Interviewer: The target is a bacterial DUF4406 domain-containing protein.

Target sequence: MGGCKIKERIYISGAITGTFDYIDRFAKAQKRLEEQGYSVINPVSVNSAMPNDTSYEEYMEMAFTMLGMCGSIYMLSGWEKSCGANREYGYALAKDKIIIMEEAE

Starting binder: MKIIRPSPEEKEQIKRLLEIARKFVYEGNSDDVDDLIKFLKEHGVPDDIAEEAAEILQKYSKEEGAEDLAYYLISLYKQLMEKQ

Backbone model:
Amino acid sequence: MGGCKIKERIYISGAITGTFDYIDRFAKAQKRLEEQGYSVINPVSVNSAMPNDTSYEEYMEMAFTMLGMCGSIYMLSGWEKSCGANREYGYALAKDKIIIMEEAE
Amino acid sequence: MKIIRPSPEEKEQIKRLLEIARKFVYEGNSDDVDDLIKFLKEHGVPDDIAEEAAEILQKYSKEEGAEDLAYYLISLYKQLMEKQ
Repeated sequence: MGGCKIKERIYISGAITGTFDYIDRFAKAQKRLEEQGYSVINPVSVNSAMPNDTSYEEYMEMAFTMLGMCGSIYMLSGWEKSCGANREYGYALAKDKIIIMEEAE
Repeated sequence: MKIIRPSPEEKEQIKRLLEIARKFVYEGNSDDVDDLIKFLKEHGVPDDIAEEAAEILQKYSKEEGAEDLAYYLISLYKQLMEKQ
């Protein structure tokens, strides 16, 4: 599956606004994906180091850069309500990335 | 886990939508979202989704590349196809 030198890199996408559990949801997804042998970019973890005045568009610019580094994207259930996640999904479709959906429940 | 694989027909439509969005933003006035709404509705996108896409297009088309906004529209297209 993953070799000792190169793992498939995967970006986690999902809704942040309107939820209070998003940090936990992204962290749990990261743990599951790492257990499956992926190299994971978790944007919640990366974004947490940014200053408080970071804008939405600055976060999205970072997100596209991170997603561009990945061959795969993992869509958390409920992503459909997030503007940012929709932009990421469309990018992945346009760039022919491997798209994996979390199953609901 | 479920893997999403666009069909060859869907891949062709995604390319067309990207090209249409680029033309709309780069060649036309970015404030002319009514034409994009009409296009989406003609392809079966519900009214409220088409209007939401228009708000995003209007917000982000002023200075950013059309491709970011086109990605949102591509997402809506694919979601519509999944419901059929």

All structures and changes in binding here are computed, not measured.

Is a binder with serine in place of Gln58 and methionine in place of Glu64 predicted to improve on the starting design?

Designer: Yes, it is a predicted improvement and becomes the current lead. Position 58 is in the binder's third helix and position 64 is in a loop. Neither keeps up a contact with the target before or after, so the contacts don't explain the gain, and neither mutation can take the credit alone.

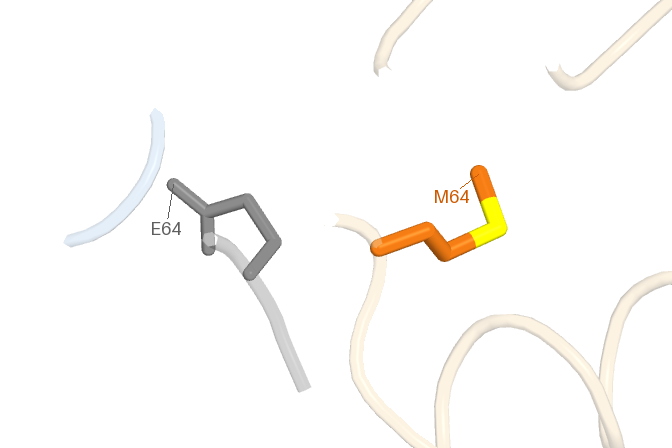
Methionine (orange) in place of Glu64 (gray), with the old binder laid onto the new pose and no target residue (blue in other close-ups) near enough to draw. Dashes in these pictures mark polar contacts in a single prediction; some don't hold up in repeat predictions, and the text doesn't count them.

Interviewer: Does phenylalanine in place of Ile49 make it a weaker binder?

Designer: It is predicted to be stronger, in fact, so the mutation stays. Neither side chain at this loop position engages the target, and the binder's Tyr72 loses its contact with target Arg87. Neither observation accounts for the improvement.

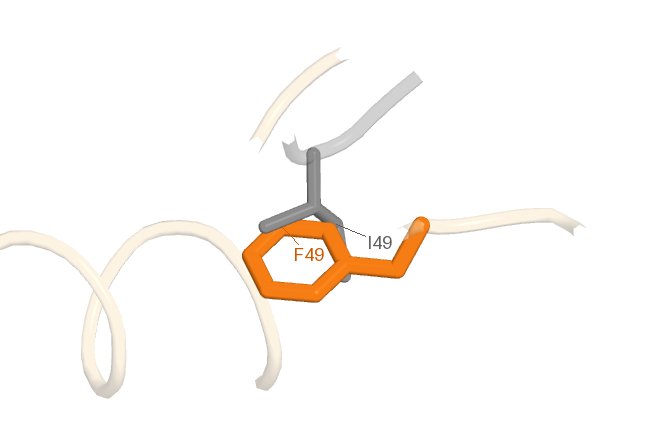
Phenylalanine in place of Ile49, with no target residue close enough to show.

Interviewer: What is the verdict on arginine in place of Tyr72 with phenylalanine in place of Gln79: tighter, looser or the same?

Designer: Far looser, by prediction, so both are dropped. They sit in the binder's fourth helix. Tyr72 only grazes target Cys83, while arginine lies against target Arg87, bringing two positive charges together. Gln79 rests on target Trp79 and hydrogen-bonds to target Asn86, and phenylalanine trades both for contact with target Glu80. Repulsion and the lost bond may each contribute, even though the binder's Ser75 gains a hydrogen bond to the backbone of Asn86.

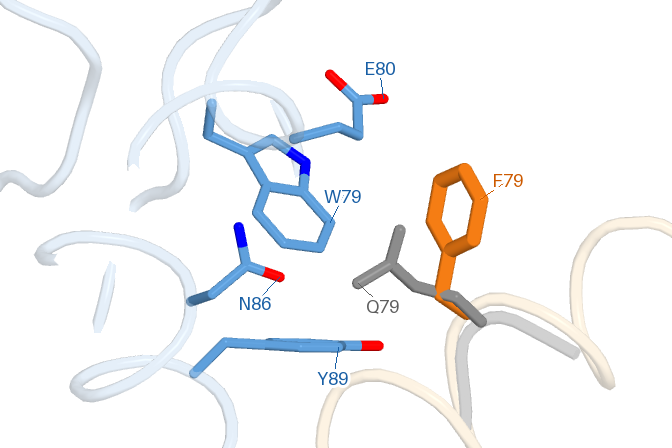
Phenylalanine in place of Gln79, with target Trp79, Glu80, Asn86 and Tyr89.

Interviewer: Would glutamate in place of Gln13 be expected to raise or lower binding?

Designer: Lower it, most likely, so Gln13 stays. The mutation adds a negative charge to the first helix, but neither residue has a lasting contact with the target, which leaves the loss unexplained.

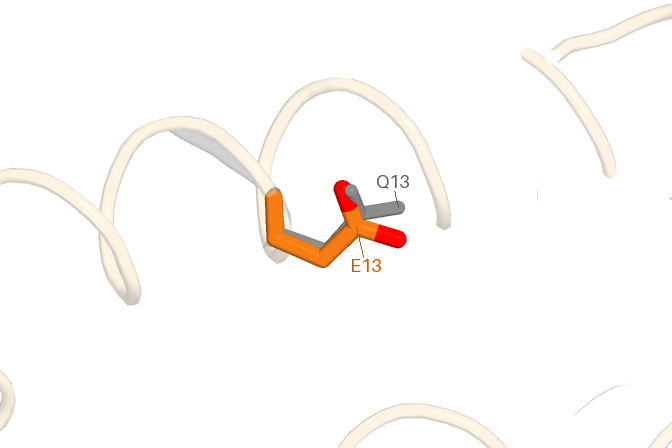
Glutamate in place of Gln13, with no target residue near enough to draw.

Interviewer: Is tryptophan in place of Lys11 predicted to improve on the current lead?

Designer: No, it is roughly equal, and the lead keeps lysine. In the current lead, this first-helix residue only brushes target Asp96, whereas tryptophan leans on target Ala94. One modest contact seems to substitute for another.

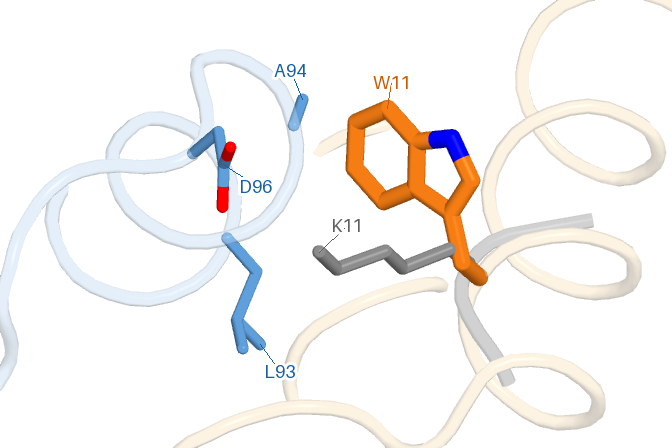
Tryptophan in place of Lys11, with target Leu93, Ala94 and Asp96.

Interviewer: Does leucine in place of Ile14 weaken binding?

Designer: Yes, predicted binding is much weaker, so Ile14 remains. From the first helix, isoleucine sits against target Ala94. Leucine meets target Leu93 instead, and the binder's Pro6 loses its own contact with Leu93. The two side chains are the same size but branch at different carbons, which suggests that shape matters here as well as hydrophobicity.

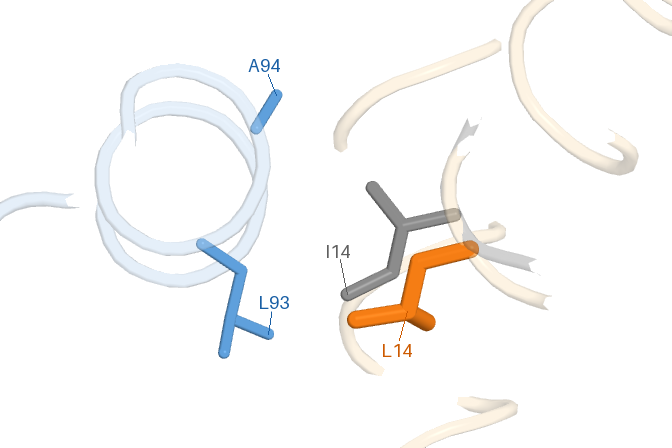
Leucine in place of Ile14, with target Leu93 and Ala94.

Interviewer: Tryptophan in place of Ile74: tighter, looser or the same?

Designer: Far looser in the prediction, and the variant is set aside. Ile74, in the fourth helix, fits against target Gly90 and Leu93. With tryptophan, the binder cannot be placed reliably on the target, so there are no new contacts to read. Glycine lets a neighbouring helix come very close, and a large double ring probably has no room there.

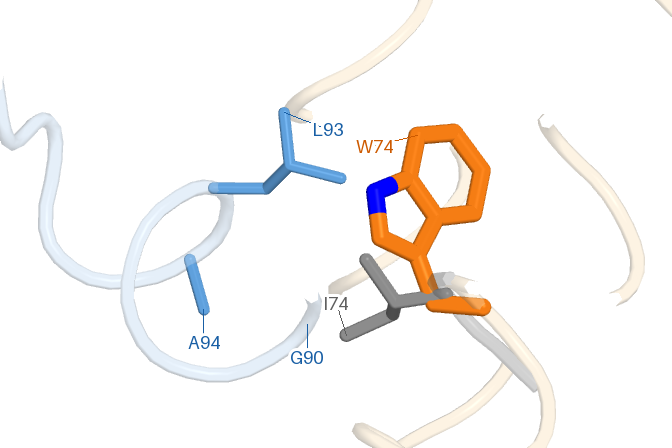
Tryptophan in place of Ile74, with target Gly90, Leu93 and Ala94.

Interviewer: Would alanine in place of Met1, together with glutamate in place of Asp68, be expected to raise or lower binding?

Designer: Neither; it would likely stay about the same, and neither mutation is kept. Met1 lies against target Ile100 and makes a backbone hydrogen bond to target Glu103, while alanine only skims that area. In the fourth helix, glutamate preserves Asp68's salt bridge to target Arg87 and adds contact with target Phe64, but it also approaches the negative charge of target Glu57. These effects may be small, or they may cancel.

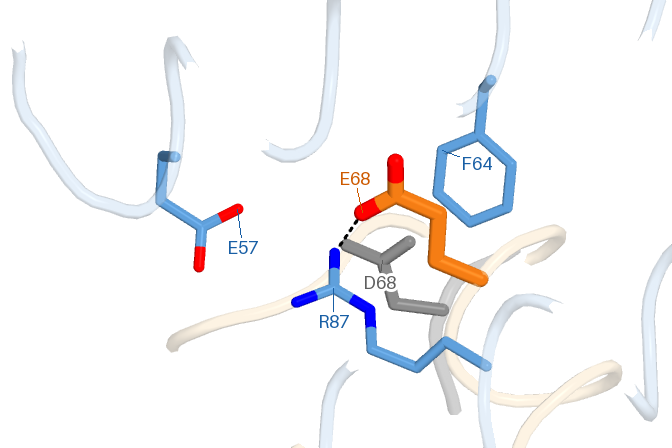
Glutamate in place of Asp68, with target Glu57, Phe64 and Arg87.

Interviewer: Is methionine in place of Lys78 a predicted improvement?

Designer: No, it is about equal, so Lys78 stays. Both residues reach from the fourth helix to target Tyr89 and Leu93, although the variant loses the contact between the binder's Ile14 and target Ala94. Lysine probably works here through its hydrocarbon stem, which methionine can mimic without the charge.

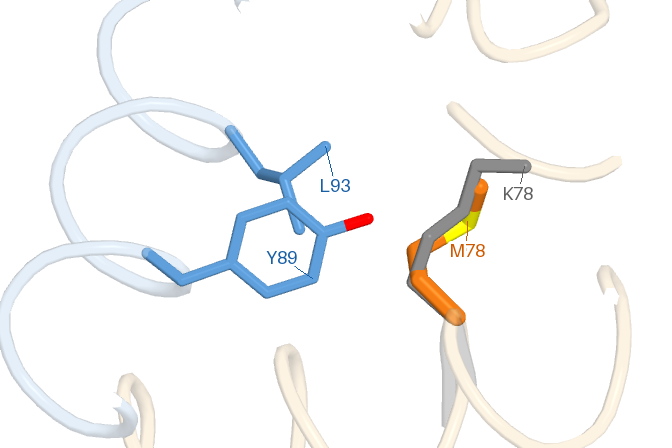
Methionine in place of Lys78, with target Tyr89 and Leu93.

Interviewer: Does phenylalanine in place of Asp68 make a weaker binder?

Designer: Yes, it is predicted to be weaker, and Asp68 is retained. The ring touches target Cys83 and Arg87 but cannot form aspartate's salt bridge with that arginine. Since the glutamate variant keeps the bridge and holds level, a negative charge appears useful here.

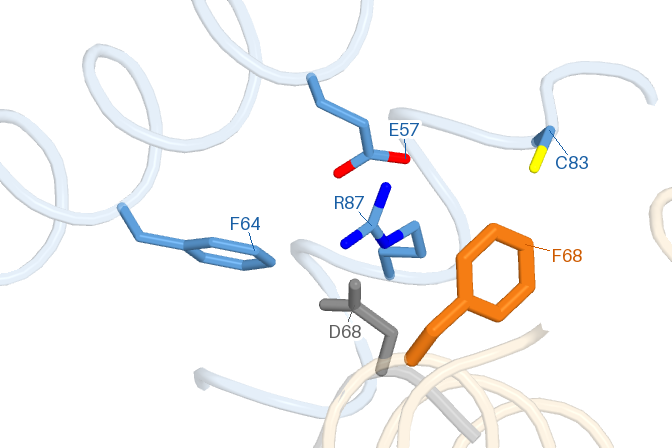
Phenylalanine in place of Asp68, with target Glu57, Phe64, Cys83 and Arg87.

Interviewer: What is your verdict on serine in place of Met1, valine in place of Ile20 and leucine in place of Tyr72?

Designer: Tighter, as modelled, and this variant becomes the current lead. Where Tyr72 only grazes target Cys83, leucine settles against Cys83, Asn86 and Arg87. Serine gives up Met1's hold on target Ile100 and Glu103 for glancing contacts, and position 20, in the first helix, stays out of the interface. Leucine's closer fit is a plausible cause, but it can't be separated from the other two mutations.

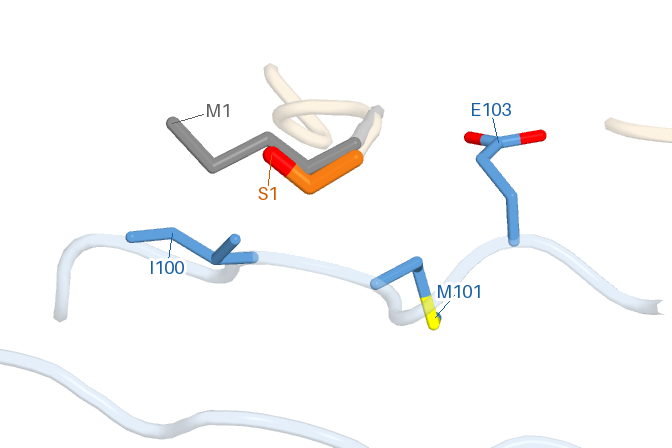
Serine in place of Met1, with target Ile100, Met101 and Glu103.

Interviewer: Would glycine in place of both Ser1 and Ala54 be expected to raise or lower binding?

Designer: Lower it, most likely, so the lead is unchanged. Like serine, Gly1 just brushes target Ile100, Met101 and Glu103, and position 54, in the third helix, engages the target in neither form. The contacts offer no explanation. Glycine's flexibility could destabilize that helix, but that is only an inference.

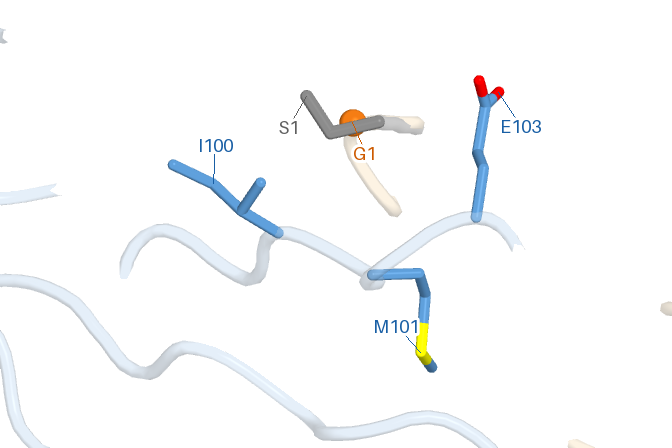
Glycine in place of Ser1, with target Ile100, Met101 and Glu103.

Interviewer: Is tyrosine in place of Ser75, with tryptophan in place of Gln79, predicted to be an improvement?

Designer: No, it is a large step backward, and neither is adopted. In the lead, both fourth-helix residues hydrogen-bond to target Asn86, and Gln79 also rests on target Trp79. The variant has no dependable bound arrangement. Two bulky rings may crowd this polar spot and break those bonds, though their separate effects are unknown.

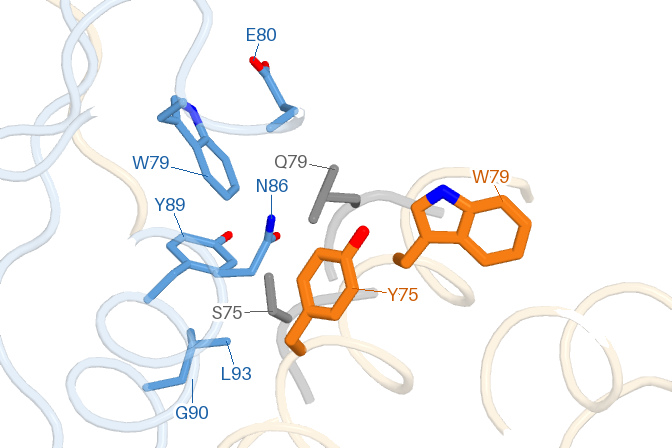
Tyrosine in place of Ser75 and tryptophan in place of Gln79, with target Trp79, Glu80, Asn86, Tyr89, Gly90 and Leu93.

Interviewer: Is binding weaker with threonine in place of Ser1, leucine in place of Ile3 and phenylalanine in place of Tyr71?

Designer: Not weaker, just equivalent in the prediction, and none is carried forward. Threonine makes firmer contact with target Ile100 than serine does. Position 3, in the binder's strand, touches the target's strand only lightly either way. In the fourth helix, phenylalanine keeps Tyr71's contacts with target Phe64, Arg87, Gly90, Tyr91 and Ala94, suggesting that the ring matters more than the hydroxyl.

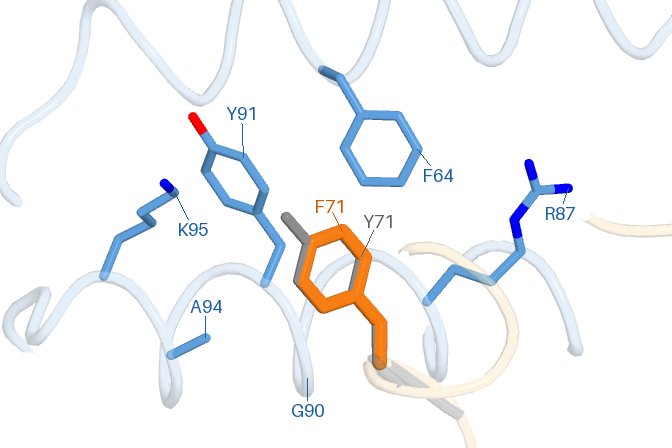
Phenylalanine in place of Tyr71, with target Phe64, Arg87, Gly90, Tyr91, Ala94 and Lys95.

Interviewer: Valine in place of Met64 and tyrosine in place of Leu72: tighter, looser or the same?

Designer: Much looser, as computed, so Met64 and Leu72 stay. In the current lead, Met64 lightly touches target Cys83 and Arg87, and valine loses those contacts. Tyrosine keeps Leu72's contacts with target Cys83 and Asn86 but misses Arg87. That fits a preference for leucine at 72, although the loop mutation could also be responsible.

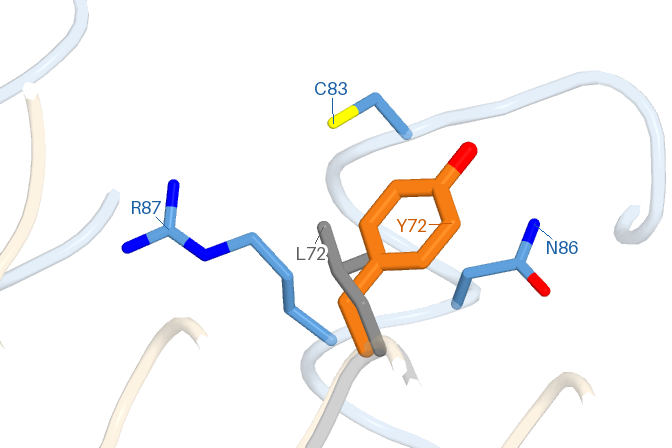
Tyrosine in place of Leu72, with target Cys83, Asn86 and Arg87.

Interviewer: Would histidine in place of Ser75 be expected to raise or lower binding?

Designer: Lower it sharply, most likely, so serine stays. Ser75 tucks against target Asn86 and hydrogen-bonds to it, whereas with histidine the binder's position on the target is uncertain. Together with the variant carrying tyrosine here, this suggests that the site has too little room for a ring.

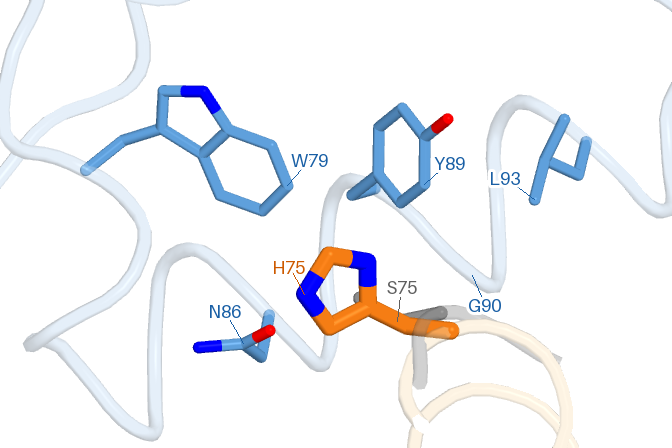
Histidine in place of Ser75, with target Trp79, Asn86, Tyr89, Gly90 and Leu93.

Interviewer: Which design comes out best overall?

Designer: The current lead, which has a confidently modelled interface and is predicted to bind far better than the starting design. It carries serine in place of Met1, valine in place of Ile20, phenylalanine in place of Ile49, serine in place of Gln58, methionine in place of Glu64 and leucine in place of Tyr72.

Its sequence is: SKIIRPSPEEKEQIKRLLEVARKFVYEGNSDDVDDLIKFLKEHGVPDDFAEEAAEILSKYSKEMGAEDLAYLLISLYKQLMEKQ

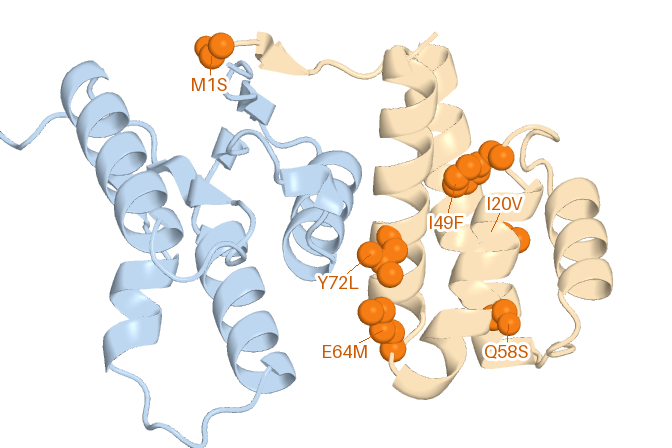
The whole final complex, with the target in pale blue, the binder in pale orange and the side chains that differ from the start as orange spheres.

Interviewer: What does this target want from a binder?

Designer: The predictions favor a short strand paired with the target's strand, and a helix fitted closely to the target's helical face. In the binder's strand, Lys2 and Ile4 make backbone hydrogen bonds to target Met101 and Ile99, and Ile4 adds hydrophobic contact with both. Nearby, the binder's Pro6 lies against target Leu93, and isoleucine is preferred to leucine at position 14.

The binder's fourth helix carries most of the interface. There the predictions favor an acidic residue at 68 to pair with target Arg87, an aromatic ring at 71, probably leucine at 72, and a compact hydrophobic side chain at 74, facing target Gly90. A small polar residue at 75 and glutamine at 79 supply hydrogen bonds to target Asn86, while 78 suits a long side chain, charged or not, against target Tyr89 and Leu93.

They argue against bulky rings at 74 and 75 and against losing the negative charge at 68. Less certainly, because the mutations come in pairs, they disfavor a positive charge at 72 and aromatic residues at 79. Positions outside the interface count too: phenylalanine is favored at 49 and glutamate disfavored at 13, for reasons the contacts don't reveal.